# An antibody against a calponin-homology domain

An exposed phenylalanine on a helix formed the centre of this binding site, where both antibody chains met. It belonged to the calponin-homology domain of Rac guanine nucleotide exchange factor B from Dictyostelium discoideum. All complexes described here were modelled, and every outcome was a prediction rather than a measurement.

Target sequence: SSLEQTARKWVCDVLEIQLEDDKTFYELFKNGVLLCRLINKLRGGTIKRINESTISFKQLENIENYLKACKTLGLQSVNLFNSIDLHENKDISLVITNIVVLGKHAS

Starting antibody Fv, heavy and light variable domains: VH: EVQLVQSGAEVKKPGSSVKVSCKASGYTFTSYEIHWVRQAPGQGLEWIGEIYARSGKTKYNQKFKDRATLTVDKSTSTAYMELSSLRSEDTAVYYCARVGLGPEDSGFDVWGQGTLVTVSS VL: DIQMTQSPSSVSASVGDRVTITCKASQSIGDDLAWYQQKPGKSPKLLIYKASILASGVPSRFSDSGSGTDFTLTISSLQPEDFATYFCQQEKDNPITFGGGTKVEIK

The two are predicted to dock like this:
């Protein structure tokens, strides 16, 4: 979608990386690593540890840390998602919307 | 006061099934994963699988995936592990343990007391 | 599967001794390591997680050093209540695996 492309572009710009076009948004963001790196780029030192583990509770910890940071940065509850929306692929559109809102908040 | 209380010891015949319960209290059950680990007499620890209490999503050690079933009942804050097609080598103490998902939670910080399952003819 | 190798399998020691237990992973696990204490007939008790952090209520005589593949649990001055079996555990990849254990006995 165009909203997804907007989110991808912003992530690439902020983190100074390329995202593989053949991977789904879910595959790219499931482990929460890129989300945590976004927060730390916007406000350094916010997330002390980013888990590189494939273990589910470690990846969920990443996502929870990201959501907590979004709240601290002032994002409204309506623009947050539940960790399972991302990690269990329950509603990726909520995740995309959250990232776009974070980008608008940061600018 | 955080506790995981497991069901009592069981004696089973080969080929049967066992279902062990793990009742949680003193914390928000749906904020934690429950993991199941067993320990054969005089042996080390072996991971069976995990279940996220909020969603019921499971993952299993490949060794057990065809015989183990993990479930939760959110209304009673209880996790269950069922192991089918029991063999004598399944004789072990079975533990439930929790792991949190917050920034200060890691490792298996609370364990149930264990449930001895003895498989003999 | 990541293999966790502990040594020694047992150690005889006296109260007041410094005891070291090693744990080696078959591949890098970063800091995704935990240590547990288990007394006969009891469930394991978490001592250390993330290779360095003492669990709540664990005395400061327990410590961990190392990262990647080689980890050491140290008990700086052994107390009577420390005679037990100790296990390391990796939380890097599924399946979660444990070391074979180290029994610390009275000399």
């Amino acid at each position: 979608s165009s909203l997804e492309q907007t989110a991808r572009k912003w992530v690439c710009d902020v983190l100074e990386i390329q995202l593989e076009d053949d991977k789904t948004f879910y595959e790219l963001f499931k482990n929460g690593v890129l989300l945590c790196r976004l927060i730390n780029k916007l406000r350094g030192g916010t997330i002390k540890r980013i888990n590189e583990s494939t273990i589910s509770f470690k990846q969920l910890e990443n996502i929870e840390n990201y959501l907590k940071a979004c709240k601290t940065l002032g994002l409204q509850s309506v623009n947050l998602f539940n960790s399972i929306d991302l990690h269990e692929n329950k509603d990726i559109s909520l995740v995309i919307t959250n990232i776009v809102v974070l980008g608008k908040h940061a600018s | 006061e955080v506790q995981l209380v497991q069901s009592g010891a069981e004696v089973k015949k080969p080929g049967s099934s066992v279902k062990v319960s793990c009742k949680a209290s003193g914390y928000t059950f749906t904020s934690y994963e429950i993991h199941w680990v067993r320990q054969a007499p005089g042996q080390g620890l072996e991971w069976i699988g995990e279940i996220y209490a909020r969603s019921g999503k499971t993952k299993y050690n490949q060794k057990f995936k065809d015989r183990a079933t993990l479930t939760v009942d959110k209304s009673t804050s209880t996790a269950y592990m069922e192991l089918s097609s029991l063999r004598s080598e399944d004789t072990a103490v079975y533990y439930c343990a929790r792991v949190g998902l917050g920034p200060e939670d890691s490792g298996f910080d609370v364990w149930g007391q264990g449930t001895l399952v003895t498989v003999s003819s | 599967d990541i293999q966790m190798t502990q040594s020694p399998s047992s150690v005889s020691a006296s109260v007041g001794d410094r005891v070291t237990i090693t744990c080696k992973a078959s591949q890098s696990i970063g800091d995704d390591l935990a240590w547990y204490q288990q007394k006969p007939g009891k469930s394991p008790k978490l001592l250390i997680y993330k290779a360095s952090i003492l669990a709540s209520g664990v005395p400061s005589r327990f410590s961990d050093s190392g990262s990647g593949t080689d980890f050491t649990l140290t008990i700086s001055s052994l107390q009577p209540e420390d005679f037990a079996t100790y296990f390391c555990q990796q939380e890097k990849d599924n399946p979660i695996t444990f070391g074979g254990g180290t029994k610390v006995e009275i000399k």

Residues were numbered sequentially along each chain, not by an antibody scheme. The central ring, target Phe57, lay against heavy Glu33, His35, Val99 and Leu101 and light Glu91. On one side, the heavy chain reached target Leu60, Ile84 and Glu88. On the other, the light chain followed the target loop from Arg49 to Ile55.

Each round made one or two swaps in the parent sequence, the best design up to that point.

## The polar rim and the heavy-chain loops

Round 1 combined light Asp31Glu with light Ser52Asn, and predicted binding was essentially unchanged. The longer acid kept the salt bridge to target Arg49. Light Asn52 formed a hydrogen bond to that arginine, which serine had only grazed, and the backbone of light Lys50 bonded to it too. Exposed hydrogen bonds compete with water and may have added little, while heavy Lys57 also came near the like charge of target Lys30. Neither swap was kept.

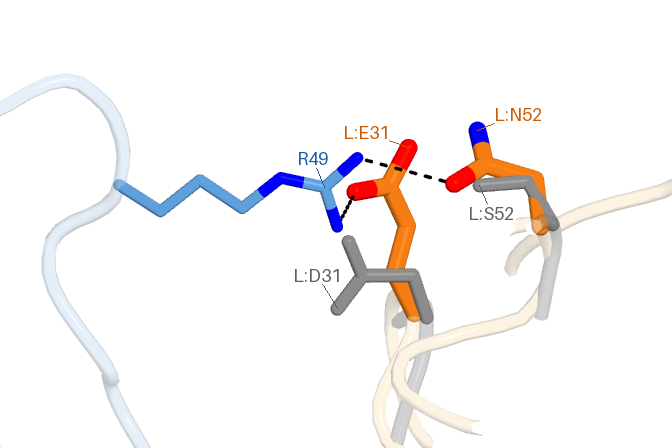
Light Asp31Glu and Ser52Asn beside target Arg49, with old side chains in gray, new ones in orange and target residues in blue. Only one of the repeated predictions is pictured each time, with dashes for its possible hydrogen bonds; the text goes by what most predictions agree on, which may be fewer bonds.

In round 2, heavy Ser55His and heavy Val99Met brought a large predicted loss. The serine had donated a hydrogen bond to target Glu88, and the valine had rested against target Phe57. Both replacements were bulkier, so crowding was plausible, but the variant could not be placed reliably enough to tell. The parent sequence stood.

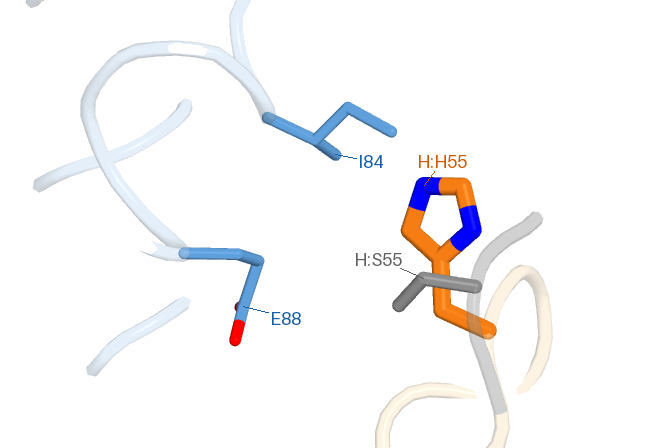
Heavy Ser55His with target Ile84 and Glu88.

Heavy Leu101Gly and heavy Asp105Ser, in round 3, were strongly disfavored by the calculation and were dropped. The leucine had covered target Phe57 and Leu60, whereas the aspartate had scarcely reached target Glu61. No dependable binding geometry emerged. Glycine removes a nonpolar side chain and loosens the backbone, which made it the likelier cause, although the swaps were not separated.

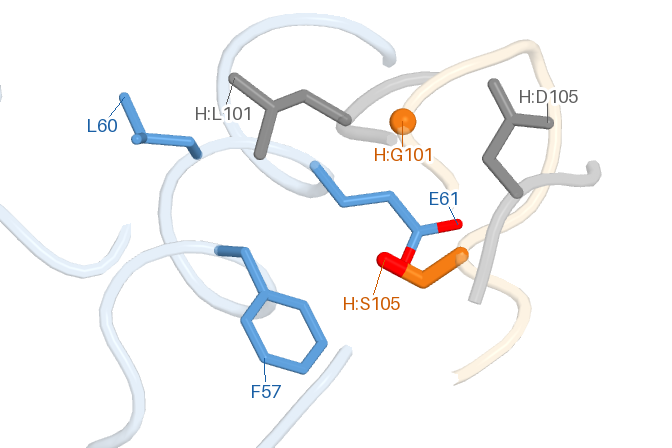
Heavy Leu101Gly and Asp105Ser laid onto the parent's pose, near target Phe57, Leu60 and Glu61.

## Along the target loop

Round 4 paired heavy Arg54Lys with light Lys92His and gave a large predicted gain. Heavy Arg54 had made no lasting contact, and its replacement merely brushed target Asn82. Light His92 kept backbone hydrogen bonds to target Ser53 and Thr54 but lacked the lysine's bond to the backbone of target Glu52. These contacts did not explain the gain, and neither swap could be credited alone. Both entered the parent sequence.

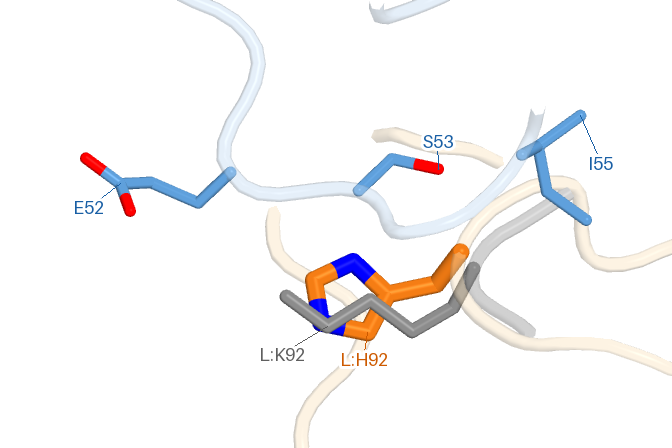
Light Lys92His alongside target Glu52, Ser53 and Ile55.

Heavy Lys59Asp and light Asp31Asn, the swaps of round 5, were expected to hurt. Heavy position 59 lost its faint contact with target Thr54 and Ser56. Neutral light Asn31 still lay against target Arg49 but could not form the salt bridge. Elsewhere, light Lys50 and Asn94 lost their packing against target Arg49 and Ile55, respectively. A new salt bridge from heavy Asp105 to target Lys58 apparently did not compensate, and the pair was set aside.

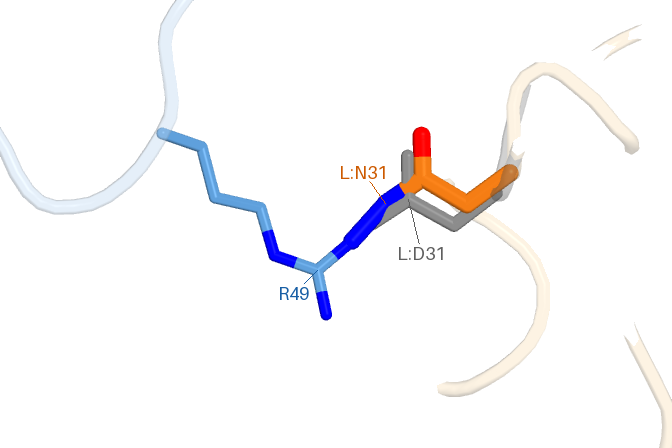
Light Asp31Asn next to target Arg49.

For heavy Val99Ile with light Asp93Lys, in round 6, the predicted loss was large. The valine had touched target Phe57, and the aspartate had accepted a hydrogen bond from target Thr54. The variant's position on the target was uncertain. As in round 2, a larger residue at heavy 99 may have crowded the ring, although the light-chain charge reversal could equally have been responsible. Neither change was carried forward.

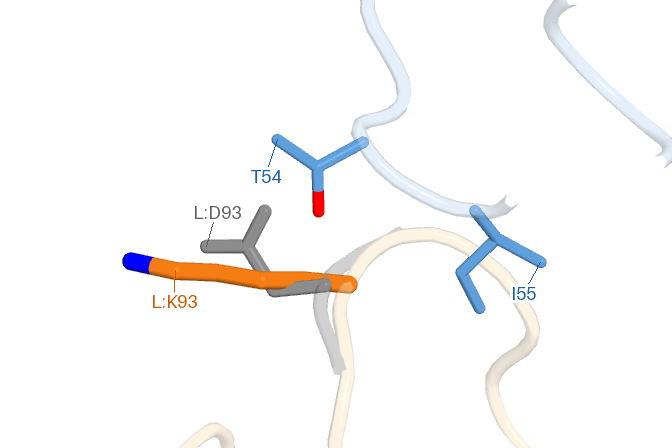
Light Asp93Lys with target Thr54 and Ile55.

## Around target Ser56, Phe57 and Leu60

Round 7 introduced heavy Glu33Phe and heavy Tyr52Phe, a pair favored by the calculation. In the parent sequence, the glutamate had packed only against target Phe57, whereas the new ring spanned target Ser56, Phe57 and Leu60. Heavy Phe52 retained the tyrosine's contacts with target Leu60 and Ile84. Replacing a charge beside this nonpolar patch with a hydrophobic ring was a reasonable explanation, though that swap was not tested alone. Both phenylalanines joined the parent sequence.

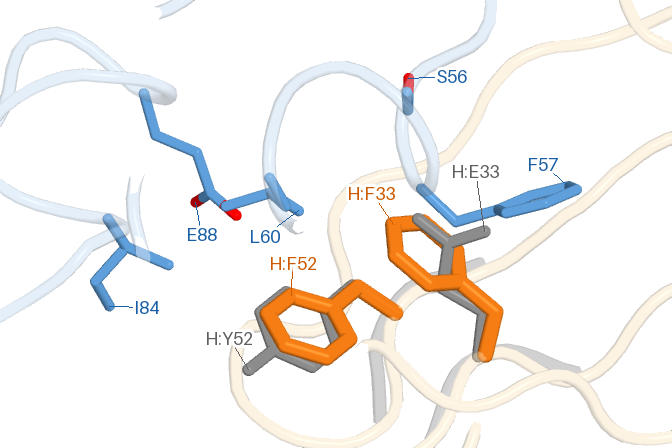
Heavy Glu33Phe and Tyr52Phe among target Ser56, Phe57, Leu60, Ile84 and Glu88.

In round 8, heavy Phe33Ala and light Asn94Phe were expected to hurt badly. Alanine made none of the ring's contacts, and heavy Phe52 exchanged its contact with target Ile84 for one with Ser56. Light Phe94 touched target Thr54 as well as Ile55, which the asparagine had already reached. Extra packing on the loop probably could not replace the cover lost at the centre, or the added bulk was itself unwelcome. The parent sequence was retained.

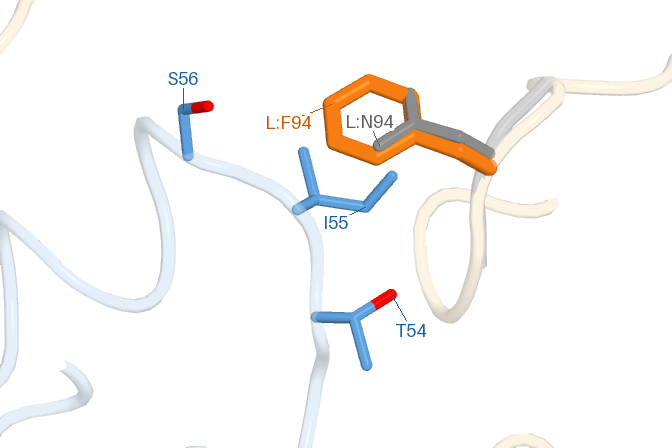
Light Asn94Phe near target Thr54, Ile55 and Ser56.

Heavy Glu50Gln with light His92Gln produced a predicted loss in round 9, and both were discarded. Heavy Gln50 still formed a hydrogen bond to target Ser56, and light Gln92 still held target Ser53 and Thr54 through backbone bonds. Such similar contacts offered no clear reason for the result.

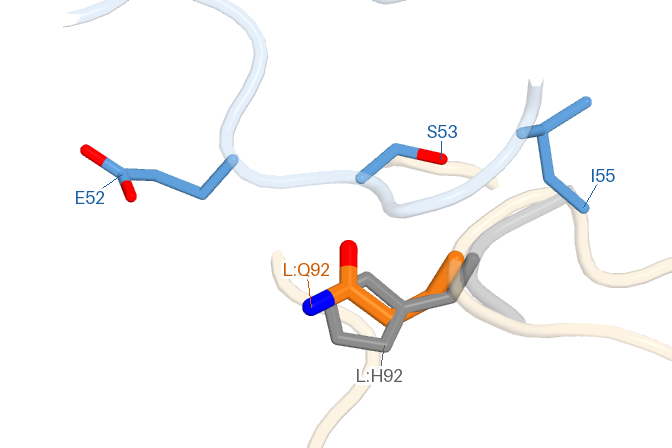
Light His92Gln beside target Glu52, Ser53 and Ile55.

Round 10 tried heavy Phe33Tyr and light Ile96Thr, which the calculation strongly disfavored. The phenylalanine had covered the central patch, and the isoleucine had met target Ile55. Each swap put a hydroxyl into a largely nonpolar contact, where burial without a partner can be costly. That reading remained tentative because the modelled complex was unreliable. Neither swap was adopted.

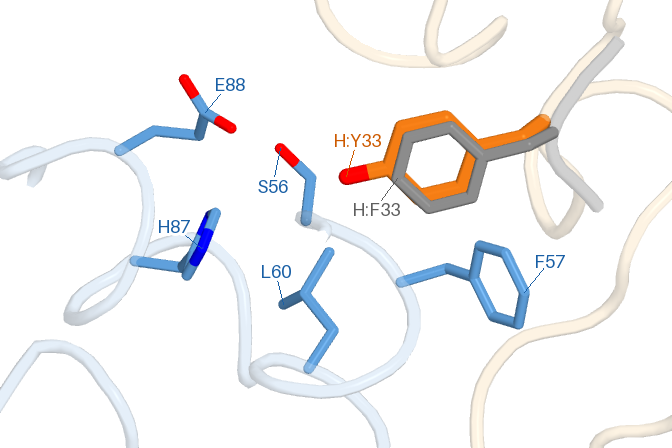
Heavy Phe33Tyr with target Ser56, Phe57, Leu60, His87 and Glu88.

Heavy Ser55His returned in round 11 with heavy Gly102Asn, for a large predicted loss. Histidine leaned on target Ile84 in place of the serine's hydrogen bond to target Glu88, and heavy Phe52 lost contact with target Leu60. Heavy Asn102, like the glycine, only skimmed target Glu61. Together with round 2, this suggested that heavy 55 suited a small hydrogen-bond donor, although histidine was never tried alone. The parent sequence stayed as it was.

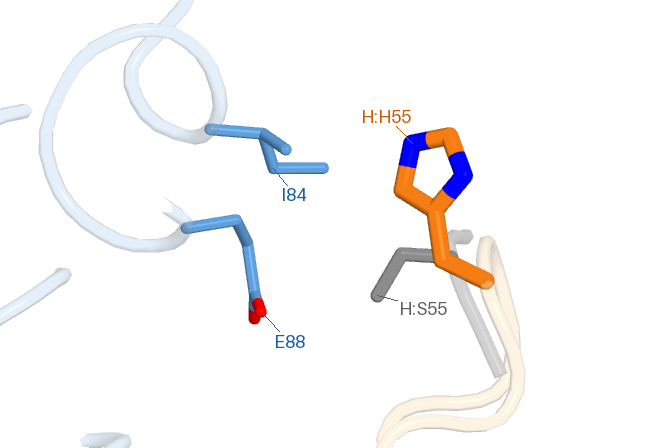
Heavy Ser55His near target Ile84 and Glu88.

The single swap of round 12, heavy Leu101Ile, was expected to help, and it passed into the parent sequence. Both isomers contacted target Phe57, Leu60 and Glu64. The gain belonged to this swap, but no new partner accounted for it. Branching closer to the backbone may have improved the fit or steadied the loop.

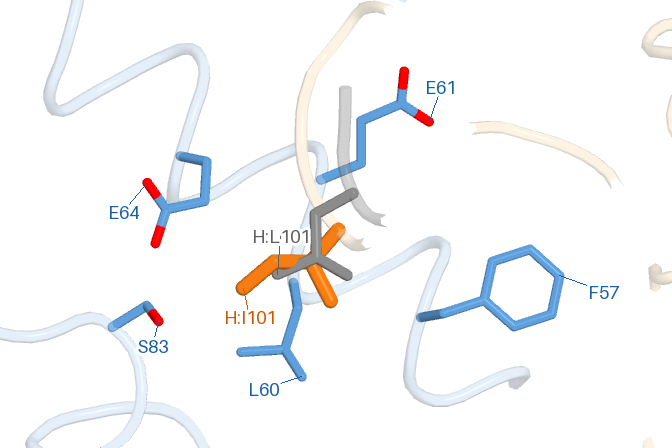
Heavy Leu101Ile among target Phe57, Leu60, Glu61, Glu64 and Ser83.

## The third light-chain loop and the flanks

Light Glu91Leu, in round 13, left the prediction about level and was not kept. Leucine preserved the backbone hydrogen bond to target Ser53 and the contact with target Phe57. It gave up the salt bridge and packing with target Lys58, and heavy His35 lost touch with target Phe57. That bridge seemed dispensable, perhaps because light Asp32 also paired with the same lysine.

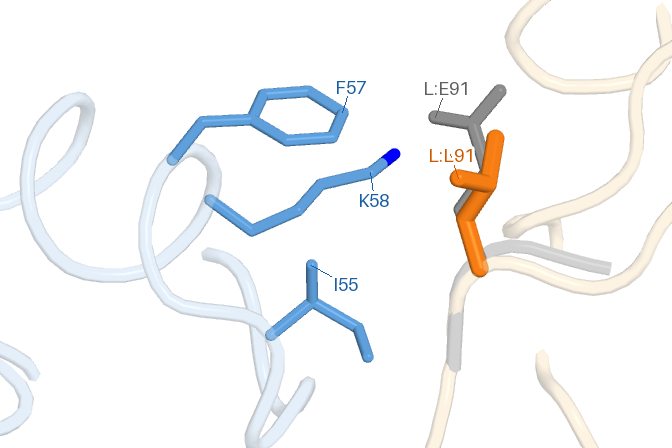
Light Glu91Leu with target Ile55, Phe57 and Lys58.

Round 14 joined light His92Lys to light Asn94Ser, with no appreciable predicted change. Lysine regained its bond to the backbone of target Glu52, while serine made only glancing contact where asparagine had packed against target Ile55. The effects may have cancelled, or both may have been small. Either way, the result cautioned against crediting histidine alone for round 4. The parent sequence was unchanged.

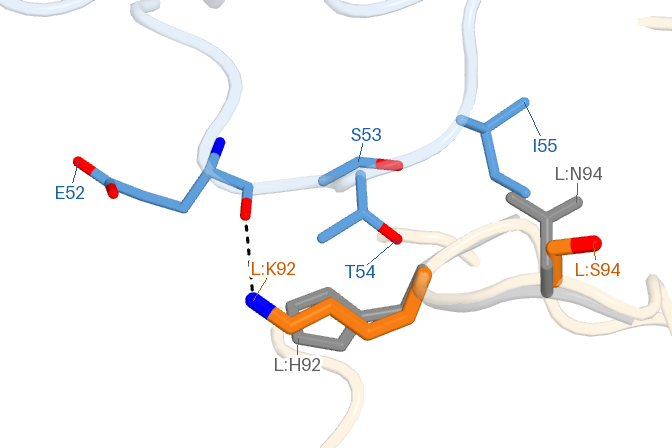
Light His92Lys and Asn94Ser along target Glu52, Ser53, Thr54 and Ile55.

Heavy Phe52Leu and light Asp31Gly, in round 15, were expected neither to help nor to hurt, and were not taken up. Leucine hardly reached target Leu60 and Ile84, and glycine lost the salt bridge to target Arg49. Heavy Ile101 also lost contact with target Phe57 and Glu64, while heavy Pro103 settled against target Glu64 and Lys68, possibly in compensation. Losing the arginine bridge was therefore unlikely to be the whole explanation for round 5.

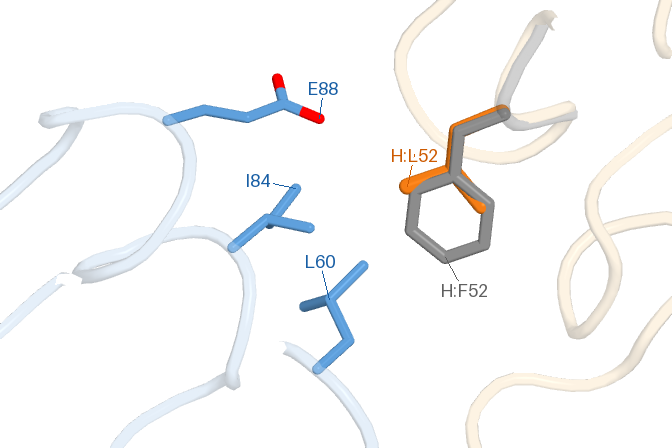
Heavy Phe52Leu beside target Leu60, Ile84 and Glu88.

## The interface as a whole

The best design was that of round 12, with a large predicted gain over the start and a confidently modelled interface. It carried heavy Glu33Phe, Tyr52Phe, Arg54Lys and Leu101Ile, together with light Lys92His.

Final sequence: VH: EVQLVQSGAEVKKPGSSVKVSCKASGYTFTSYFIHWVRQAPGQGLEWIGEIFAKSGKTKYNQKFKDRATLTVDKSTSTAYMELSSLRSEDTAVYYCARVGIGPEDSGFDVWGQGTLVTVSS VL: DIQMTQSPSSVSASVGDRVTITCKASQSIGDDLAWYQQKPGKSPKLLIYKASILASGVPSRFSDSGSGTDFTLTISSLQPEDFATYFCQQEHDNPITFGGGTKVEIK

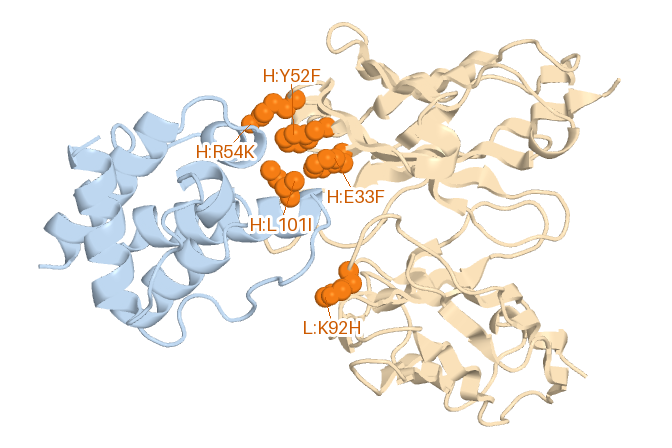
The final complex, with the target in pale blue, the binder in pale orange and side chains that differ from the start as orange spheres.

The predictions favored a close-fitting nonpolar cover over target Phe57 and Leu60, with phenylalanine at heavy 33, isoleucine at heavy 101 and a compact valine at heavy 99. Around it, the favored designs kept heavy Ser55 bonded to target Glu88 and heavy Glu50 to target Ser56. They held the target loop through the backbone of light 91 and 92, an acceptor at light 93 for target Thr54, and a hydrophobe at light 96 for target Ile55. The salt bridges from light 31 and 91 and the ring at heavy 52 appeared more negotiable.

Because every predicted loss involved paired swaps, the warnings remained inferences. The calculations argued against stripping the side chains from heavy 33 or 101, enlarging heavy 55 or 99, reversing the charge at light 93, and adding hydroxyls at heavy 33 or light 96.